Client: The target is uracil phosphoribosyltransferase from Thermoprotei: MPLFVLSKPITLHFLTQLRSKNTDQITFRKTLVRLGRIIGYEILNMLDYNIIEVETPLGVKAKGVYIYDLENIVIISILRAATPLVEGLLKALPTARLGVIAASRKETQVNLGYPKEMEVEIFYNKIPEINIKDNVIIADPMIATASTMLKALNIIKDKKPKRIFIVSIIISEYGLKRILESYPDVNIITVSIDPELDNRGYILPGLGDAGDRAFG

The starting nanobody, numbered sequentially, is: QVQLVESGGGLVQAGGSLRLSCAASGSLDDFLMVGWYRQAPGKQRELVAAIIGARLEYYADSVKGRFTISRGNAKNTVYLQMNSLSVEDTAVYYCAAIGYNGVNVFGGDNGNAYWGQGTQVTVSS

Predicted complex (target, then binder):
């Protein structure tokens, strides 16, 4: 199971901006776009490629690389907070097809510890056709209980793609454990793993509600 | 900088148990991962068990249910309890601590990892 934590100075700088309560809405959105682009480049390095030759304007051949998997990418945006993150991914992966999933959760039952499971309902699902050649990227900047992500994974796994990537900015330890136990074959890319969830399922220290911070 | 020293390896009969200890020269609390890798002769080093973040325990499929990773009461110690050992568990076991600086947690080649010297575990039939 590949788990990639992108904790270089540049990604941590942007994460710090997202965490700060003083960061305004526009900067918050733009920072998500910047992180999405960085993550998209990291995913490119994980895709399949051929060695090729190209002729330069000087008439001489040079060996190079062609990432042929670029033509077989589907990005699934978990609405609404993933929207600017997906904008950034599309800058790195401009030929990707785009799908969206929206889910809501009922008012959570009160737990005195970490919630084991939260009820969610997918109320909007519009995804392109997915086949065995496709690399699917499911993007959600915050993975707390992972309840939405697990339902999305269940839908996508049934279509038997070549690979599944999960992209987040922050994932909780609880959510990470649930995904690792249920879907050991998926690739998980995040900037931070945060230790706690509160009684409502919010990540601590987290960054608040990413949807509200990006859009109001 | 942290220095890691493993202990507790040795020879054991199949079905037996061993407890490995890793002592650090400083606190292990602020690492992304502290854990145990192993390398059998002619094979690549593989992750066996880890604590990721504060409390998340990870186990390779080959050791689930038999091995338990834990932190000591002091913040500088990590243990690996190994039960129901088989000959396929024979390897050099390495303690590792991996920082938060942009590395693949499951990759074996990590420039920001601190590694112990290793302790040999040999399981005889």
């Amino acid at each position: 199971m590949p788990l990639f934590v992108l904790s270089k100075p540049i990604t941590l700088h942007f994460l710090t901006q997202l965490r700060s309560k003083n960061t305004d809405q526009i900067t918050f959105r733009k920072t998500l776009v910047r992180l999405g682009r960085i993550i998209g480049y990291e995913i490119l390095n994980m895709l399949d490629y051929n060695i090729i030759e190209v002729e330069t304007p000087l008439g001489v051949k040079a060996k190079g690389v062609y990432i042929y998997d670029l033509e077989n990418i589907v990005i699934i945006s978990i609405l609404r907070a993933a929207t600017p993150l997906v904008e950034g991914l599309l800058k790195a992966l401009p030929t990707a097809r785009l799908g969206v999933i929206a889910a809501s959760r009922k008012e959570t039952q009160v737990n005195l510890g970490y919630p084991k499971e939260m009820e969610v309902e997918i109320f909007y699902n519009k995804i392109p056709e997915i086949n065995i050649k496709d690399n699917v990227i499911i993007a959600d900047p915050m993975i707390a209980t992972a309840s939405t992500m697990l339902k999305a994974l269940n839908i996508i796994k049934d279509k038997k793609p070549k690979r599944i990537f999960i992209v987040s900015i922050i994932i909780s330890e609880y959510g990470l454990k649930r995904i690792l136990e249920s879907y050991p074959d998926v690739n998980i890319i995040t900037v931070s793993i945060d230790p706690e969830l509160d009684n409502r399922g919010y990540i601590l220290p987290g960054l608040g509600d990413a949807g509200d911070r990006a859009f109001g | 900088q942290v220095q890691l020293v493993e202990s507790g390896g040795g020879l054991v009969q199949a079905g037996g148990s061993l407890r490995l200890s890793c002592a650090a020269s400083g606190s292990l609390d602020d690492f992304l991962m502290v854990g145990w890798y192993r390398q059998a002769p002619g094979k690549q080093r593989e992750l066996v068990a880890a604590i990721i973040g504060a409390r998340l325990e990870y186990y390779a499929d080959s050791v689930k249910g038999r091995f338990t990773i834990s932190r000591g009461n002091a913040k500088n110690t990590v243990y690996l309890q190994m039960n129901s050992l088989s000959v396929e568990d024979t390897a050099v076991y390495y303690c590792a601590a991996i920082g938060y600086n942009g590395v693949n947690v499951f990759g074996g080649d990590n420039g920001n990892a601190y590694w112990g010297q290793g302790t040999q575990v040999t399981v005889s039939s």

Consultant: Every structure and every effect on binding here is predicted by computation, not measured.

Client: The first round is R55S. In the binder's CDR2, Arg55 forms a salt bridge with target Glu196 and a backbone hydrogen bond to Glu173. Would swapping to this variant improve our hit?

Consultant: No, it's predicted to be a lateral change, so Arg55 stays. The variant's placement is too uncertain to say what serine touches.

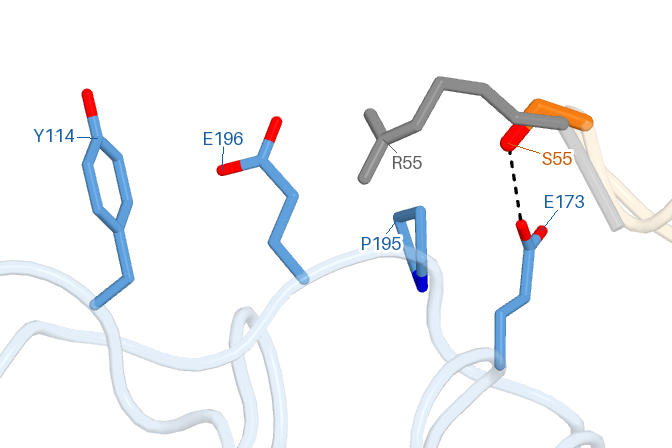
R55S beside target Glu173 and Glu196, with the old side chain gray, the new one orange and target residues blue. Each close-up shows one of several predicted models, with close polar atoms joined by dashes; the description keeps to bonds found in a majority of the models.

Client: Binder Leu56 lies against target Glu173, Leu176 and Lys177, and its backbone bonds to Glu173. L56N: keep or toss?

Consultant: Toss; predicted binding worsens. No reliable pose emerges, but polar asparagine probably suits the hydrocarbon parts of this target helix less well than leucine.

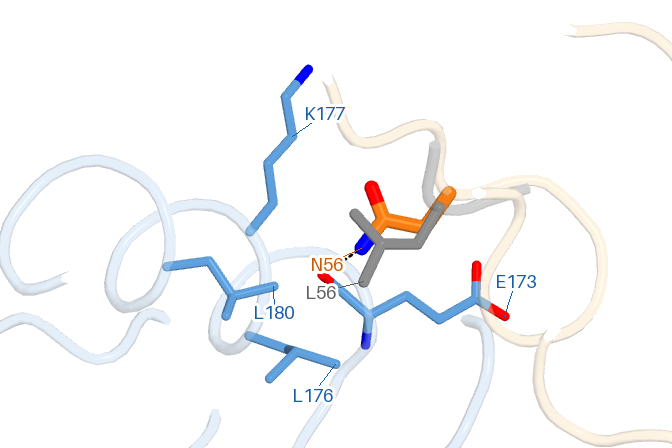
L56N with target Glu173, Leu176, Lys177 and Leu180.

Client: In CDR3, Val103 shares a backbone-to-backbone hydrogen bond with target Val5. Does V103G make a better binder?

Consultant: Yes, in the prediction it does, and the variant becomes the parent sequence. Gly103 only grazes target Leu3 and Phe4, but binder Asn104 gains a hydrogen bond to Leu3's backbone. Glycine's flexibility may let the loop settle differently along that strand.

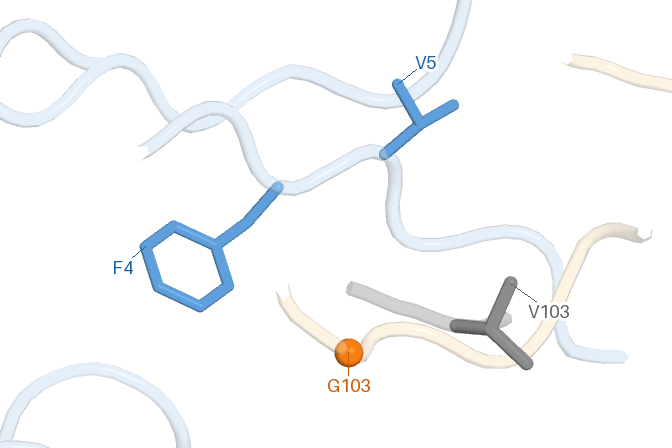
V103G with target Phe4 and Val5.

Client: Binder Asn101 now just brushes target Ser7 and Lys8. Should N101G be considered a downgrade?

Consultant: No, a predicted upgrade, and it is carried forward. The Gly101 backbone hydrogen-bonds to target Ser7, perhaps because removing the side chain allows a closer approach.

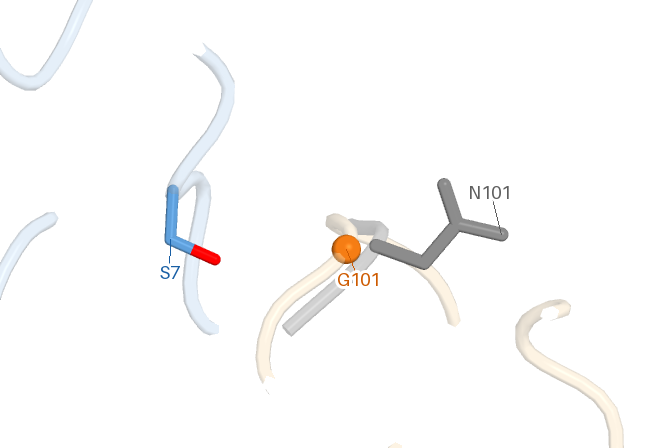
N101G with target Ser7.

Client: Besides bonding to the target's Leu3 backbone, binder Asn104 rests against target Pro2 and Phe4. Would N104D make binding worse or better?

Consultant: Worse, as modelled, so Asn104 stays. Aspartate retains only the Phe4 contact. The likely reason is that its carboxylate cannot donate a hydrogen bond to a backbone carbonyl as asparagine's amide can.

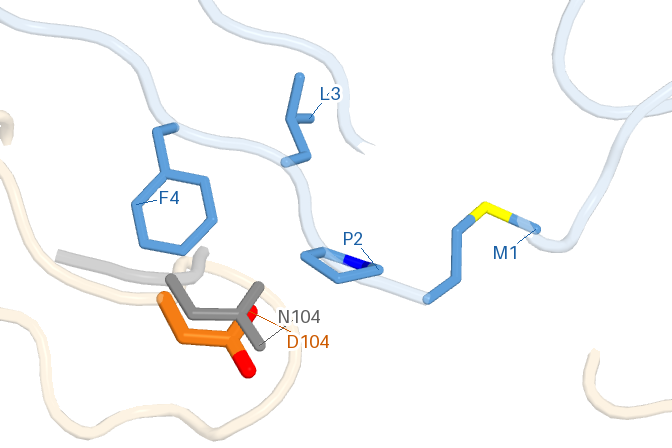
N104D with target Pro2, Leu3 and Phe4.

Client: Binder Val105 sits against target Leu3 and pairs with its backbone. Would the nanobody bind better or worse after V105I?

Consultant: Neither; it is expected to be similar, and valine stays. Isoleucine preserves both interactions, while binder Tyr100 loses contact with target Val5. The extra carbon seems to add little.

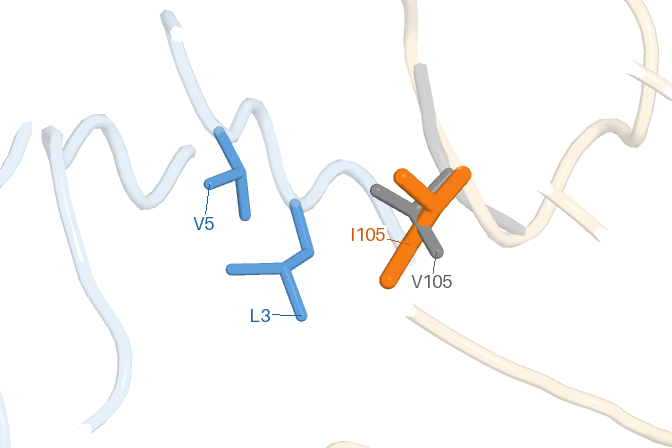
V105I with target Leu3 and Val5.

Client: Binder Arg55 now bonds to the backbone of target Pro195, as well as to Glu173 and Glu196. Would swapping the parent sequence for R55K improve our hit?

Consultant: No, the computed change is lateral and isn't adopted. Lysine keeps the salt bridge and the Glu173 bond but loses the Pro195 bond, which apparently matters little.

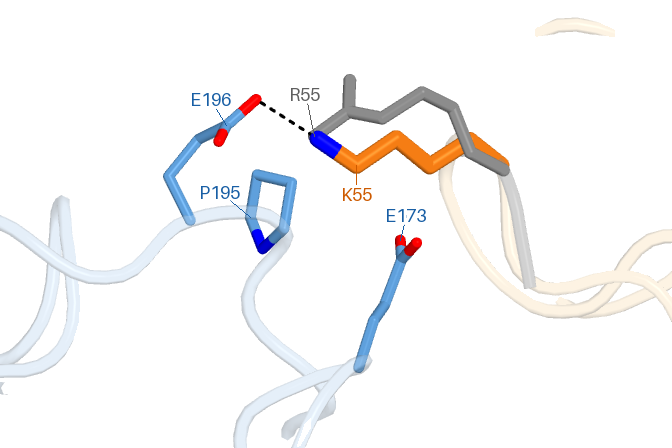
R55K with target Glu173, Pro195 and Glu196.

Client: Binder Gly103 makes only glancing contact with target Leu3 and Phe4. G103W: keep or toss?

Consultant: Toss; modelled binding worsens. Tryptophan reaches target Leu6, Lys8 and Glu42, but binder Asn104 loses its bond to Leu3. That bond is also absent with valine at 103, suggesting that bulk here pushes the neighbour out of position.

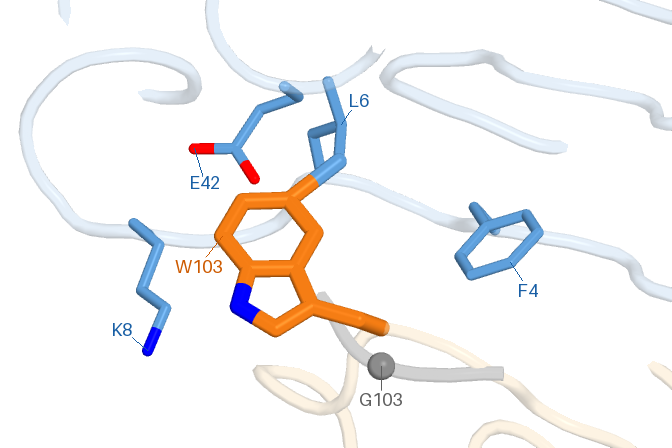
G103W with target Phe4, Leu6, Lys8 and Glu42.

Client: Tyr100 in CDR3 leans on target Val5 and Ser7. Does Y100R make a better binder?

Consultant: Yes, it is predicted to, and the mutation joins the parent sequence. Arg100 contacts target Ser7 and Leu12. No salt bridge appears, so the gain may come from the fit of a long, flexible side chain, though the contacts don't settle this.

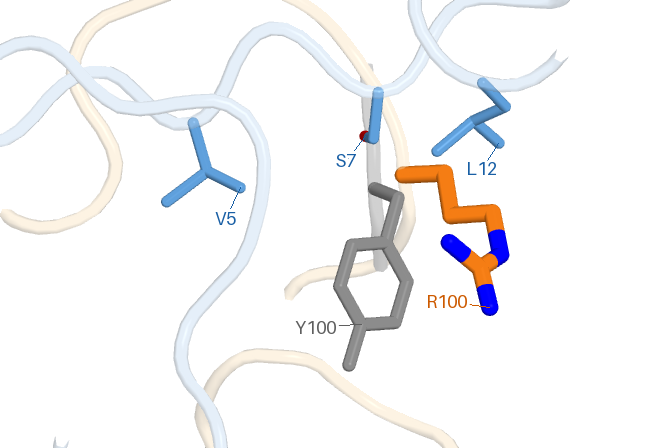
Y100R with target Val5, Ser7 and Leu12.

Client: Tyr58 in CDR2 has no consistent contact with the target. Is Y58V a downgrade?

Consultant: Yes, a large predicted downgrade, so Tyr58 stays. The variant cannot be placed with confidence, and contacts don't explain the loss. The aromatic ring might support the binder's own loops.

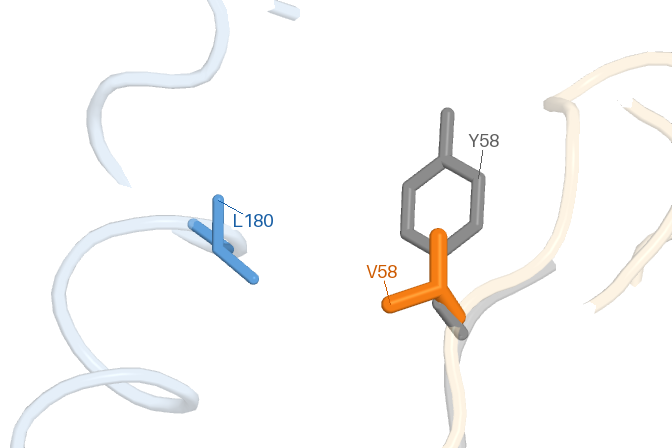
Y58V laid onto the parent's pose, with target Leu180.

Client: R55S comes up on the current parent sequence, where Arg55 still engages target Glu173, Pro195 and Glu196. Would that swap improve our hit?

Consultant: No, it's again a lateral change in the prediction, and arginine remains. Ser55 keeps the backbone bond to target Glu173 and adds a side-chain bond to it, which may offset the lost interactions.

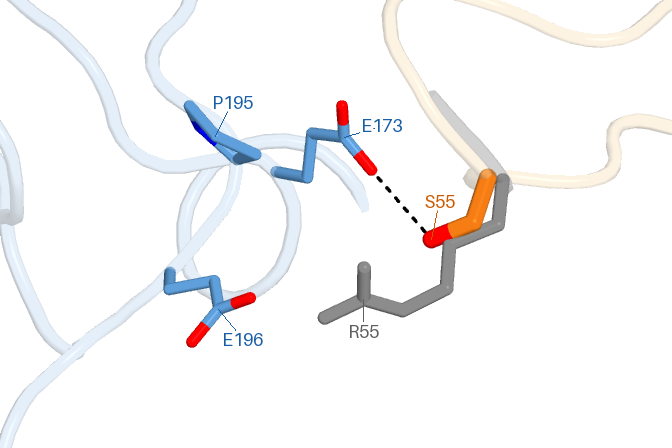
R55S with target Glu173, Pro195 and Glu196.

Client: Binder Gly101 holds target Ser7 through backbone hydrogen bonding, including to Ser7's own backbone. G101Y: keep or toss?

Consultant: Toss; predicted binding worsens greatly. Tyrosine meets target Leu12 and gives up the Ser7 bonds. Binder Arg100 also loses its contact with Ser7, and binder Phe106 its contact with target Leu180. The ring probably displaces the loop.

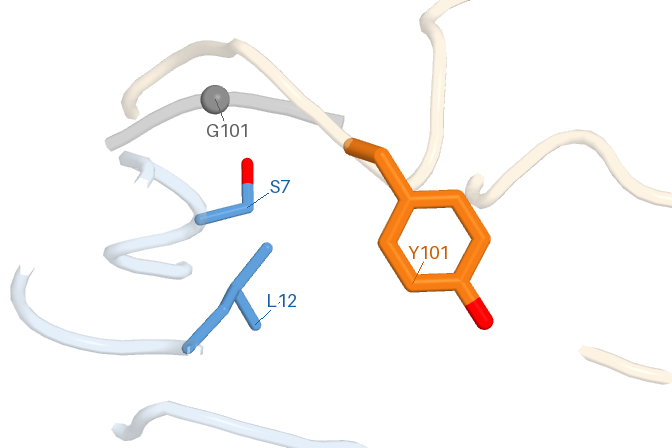
G101Y with target Ser7 and Leu12, the old binder laid onto the new pose.

Client: R55I replaces the binder arginine that bonds to target Glu173, Pro195 and Glu196. Would it make binding worse or better?

Consultant: Worse, as computed, so it is dropped. Only the backbone bond to Glu173 survives. Serine also lacks the salt bridge yet is tolerated, so the likely problem is a nonpolar side chain offering no hydrogen bond beside acidic residues.

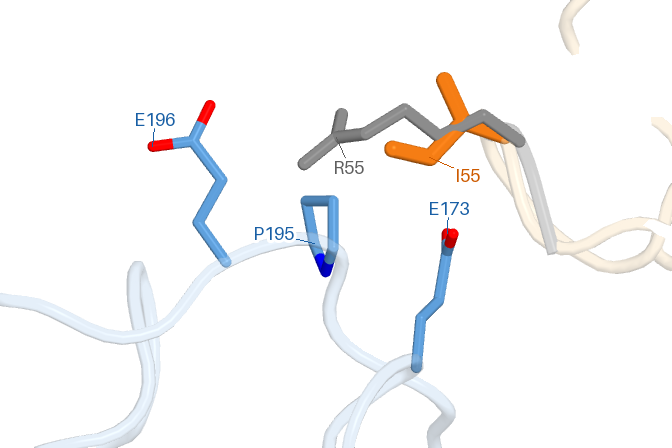
R55I with target Glu173, Pro195 and Glu196.

Client: Back to binder Gly101 and its backbone bonds with target Ser7. Would the nanobody bind better or worse after G101W?

Consultant: Worse, the prediction suggests, and glycine stays. Trp101 trades those bonds for contact with target Leu12. Binder Arg100 gains a backbone bond to Ser7 but stops nestling against it, and binder Asn104 loses its bond to target Leu3. Asparagine, tyrosine and tryptophan all trail glycine, so this spot seems to leave little room for a side chain.

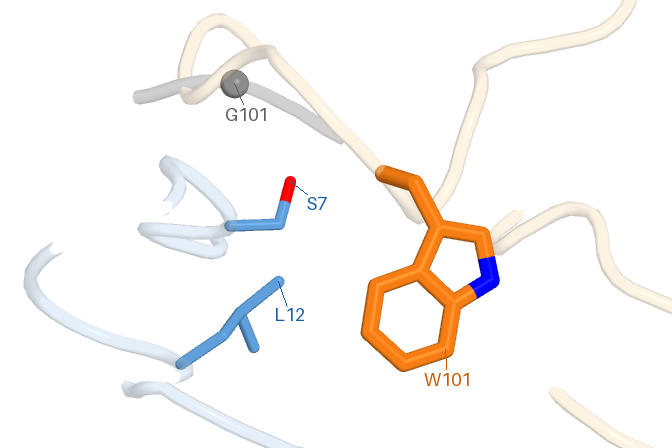
G101W with target Ser7 and Leu12, the old binder laid onto the new pose.

Client: Gly111 in CDR3 makes no lasting contact with the target. Does G111P make a better binder?

Consultant: Yes, as modelled it does, and it enters the parent sequence. Pro111 has no stable target contact either, so the interface offers no explanation. Proline may stiffen the loop in a useful shape.

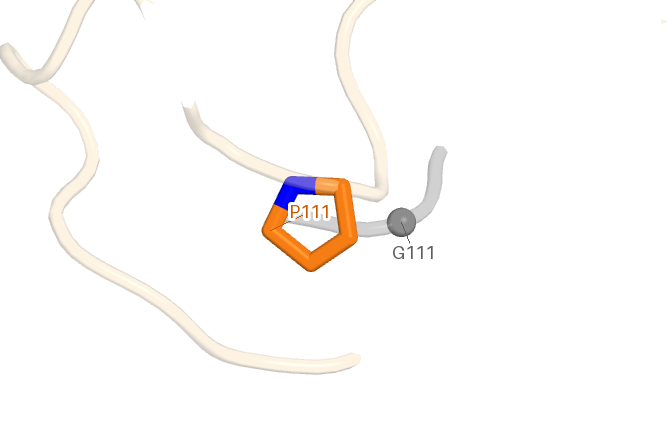
G111P, with no target residue close enough to be drawn.

Client: Gly53 in CDR2 lightly touches target Glu173. Should G53S be considered a downgrade?

Consultant: Yes, a predicted downgrade, so it is left out. Serine hydrogen-bonds to target Glu173 and presses against it and Ile193, but binder Gly101 loses its bond to the target's Ser7 backbone. Added bulk in CDR2 may shift the binder at CDR3's expense.

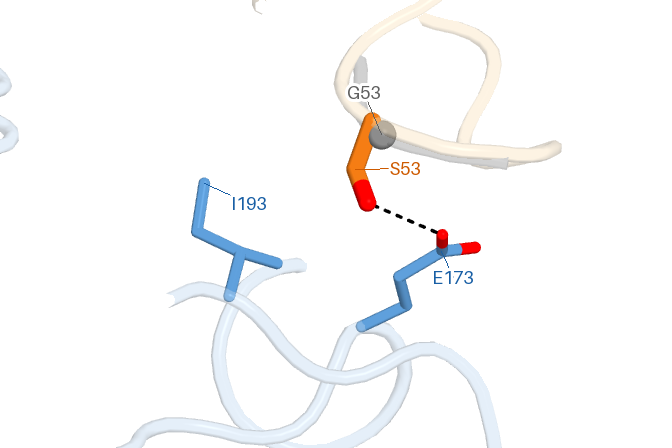
G53S with target Glu173 and Ile193.

Client: Which design is best overall?

Consultant: The Y100R/N101G/V103G/G111P variant, which has a confidently modelled interface and is predicted to bind far better than the start: QVQLVESGGGLVQAGGSLRLSCAASGSLDDFLMVGWYRQAPGKQRELVAAIIGARLEYYADSVKGRFTISRGNAKNTVYLQMNSLSVEDTAVYYCAAIGRGGGNVFGGDNPNAYWGQGTQVTVSS

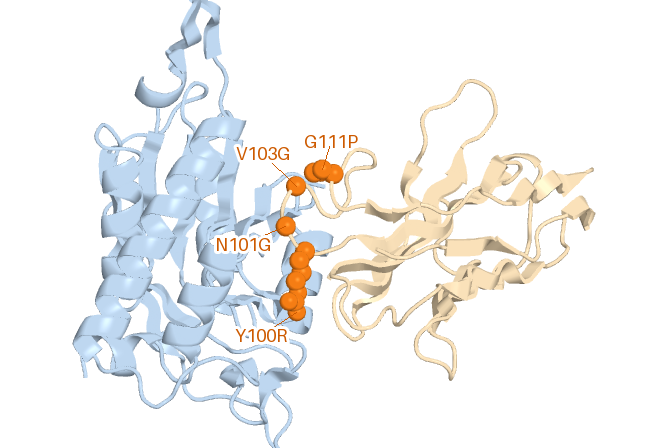
The final complex, target pale blue and binder pale orange, with side chains that differ from the start as orange spheres.

Client: What does this target want from a binder?

Consultant: The predictions favor two anchors. In CDR2, the backbone of binder residues 54 to 56 bonds to target Glu173, while hydrophobic Leu56 covers target Leu176 and Lys177. Binder position 55 suits a positive or small polar side chain, 53 prefers glycine to serine, and 58 strongly prefers tyrosine to valine. In the final complex, Tyr58 meets target Met1.

CDR3 follows the target's N-terminal segment. Binder Arg100 and Gly101 engage target Ser7, the amide of binder Asn104 and the backbone of Val105 bond to target Leu3, and binder Phe106 covers target Met1, Leu3 and Leu180. The predictions favor arginine at 100, glycine at 101 and 103, valine or isoleucine at 105, and proline at 111. They argue against aromatic bulk at 101 or 103, aspartate at 104, isoleucine at 55 and asparagine at 56. Above all, they disfavor new side-chain contacts that cost hydrogen bonds to the target's backbone.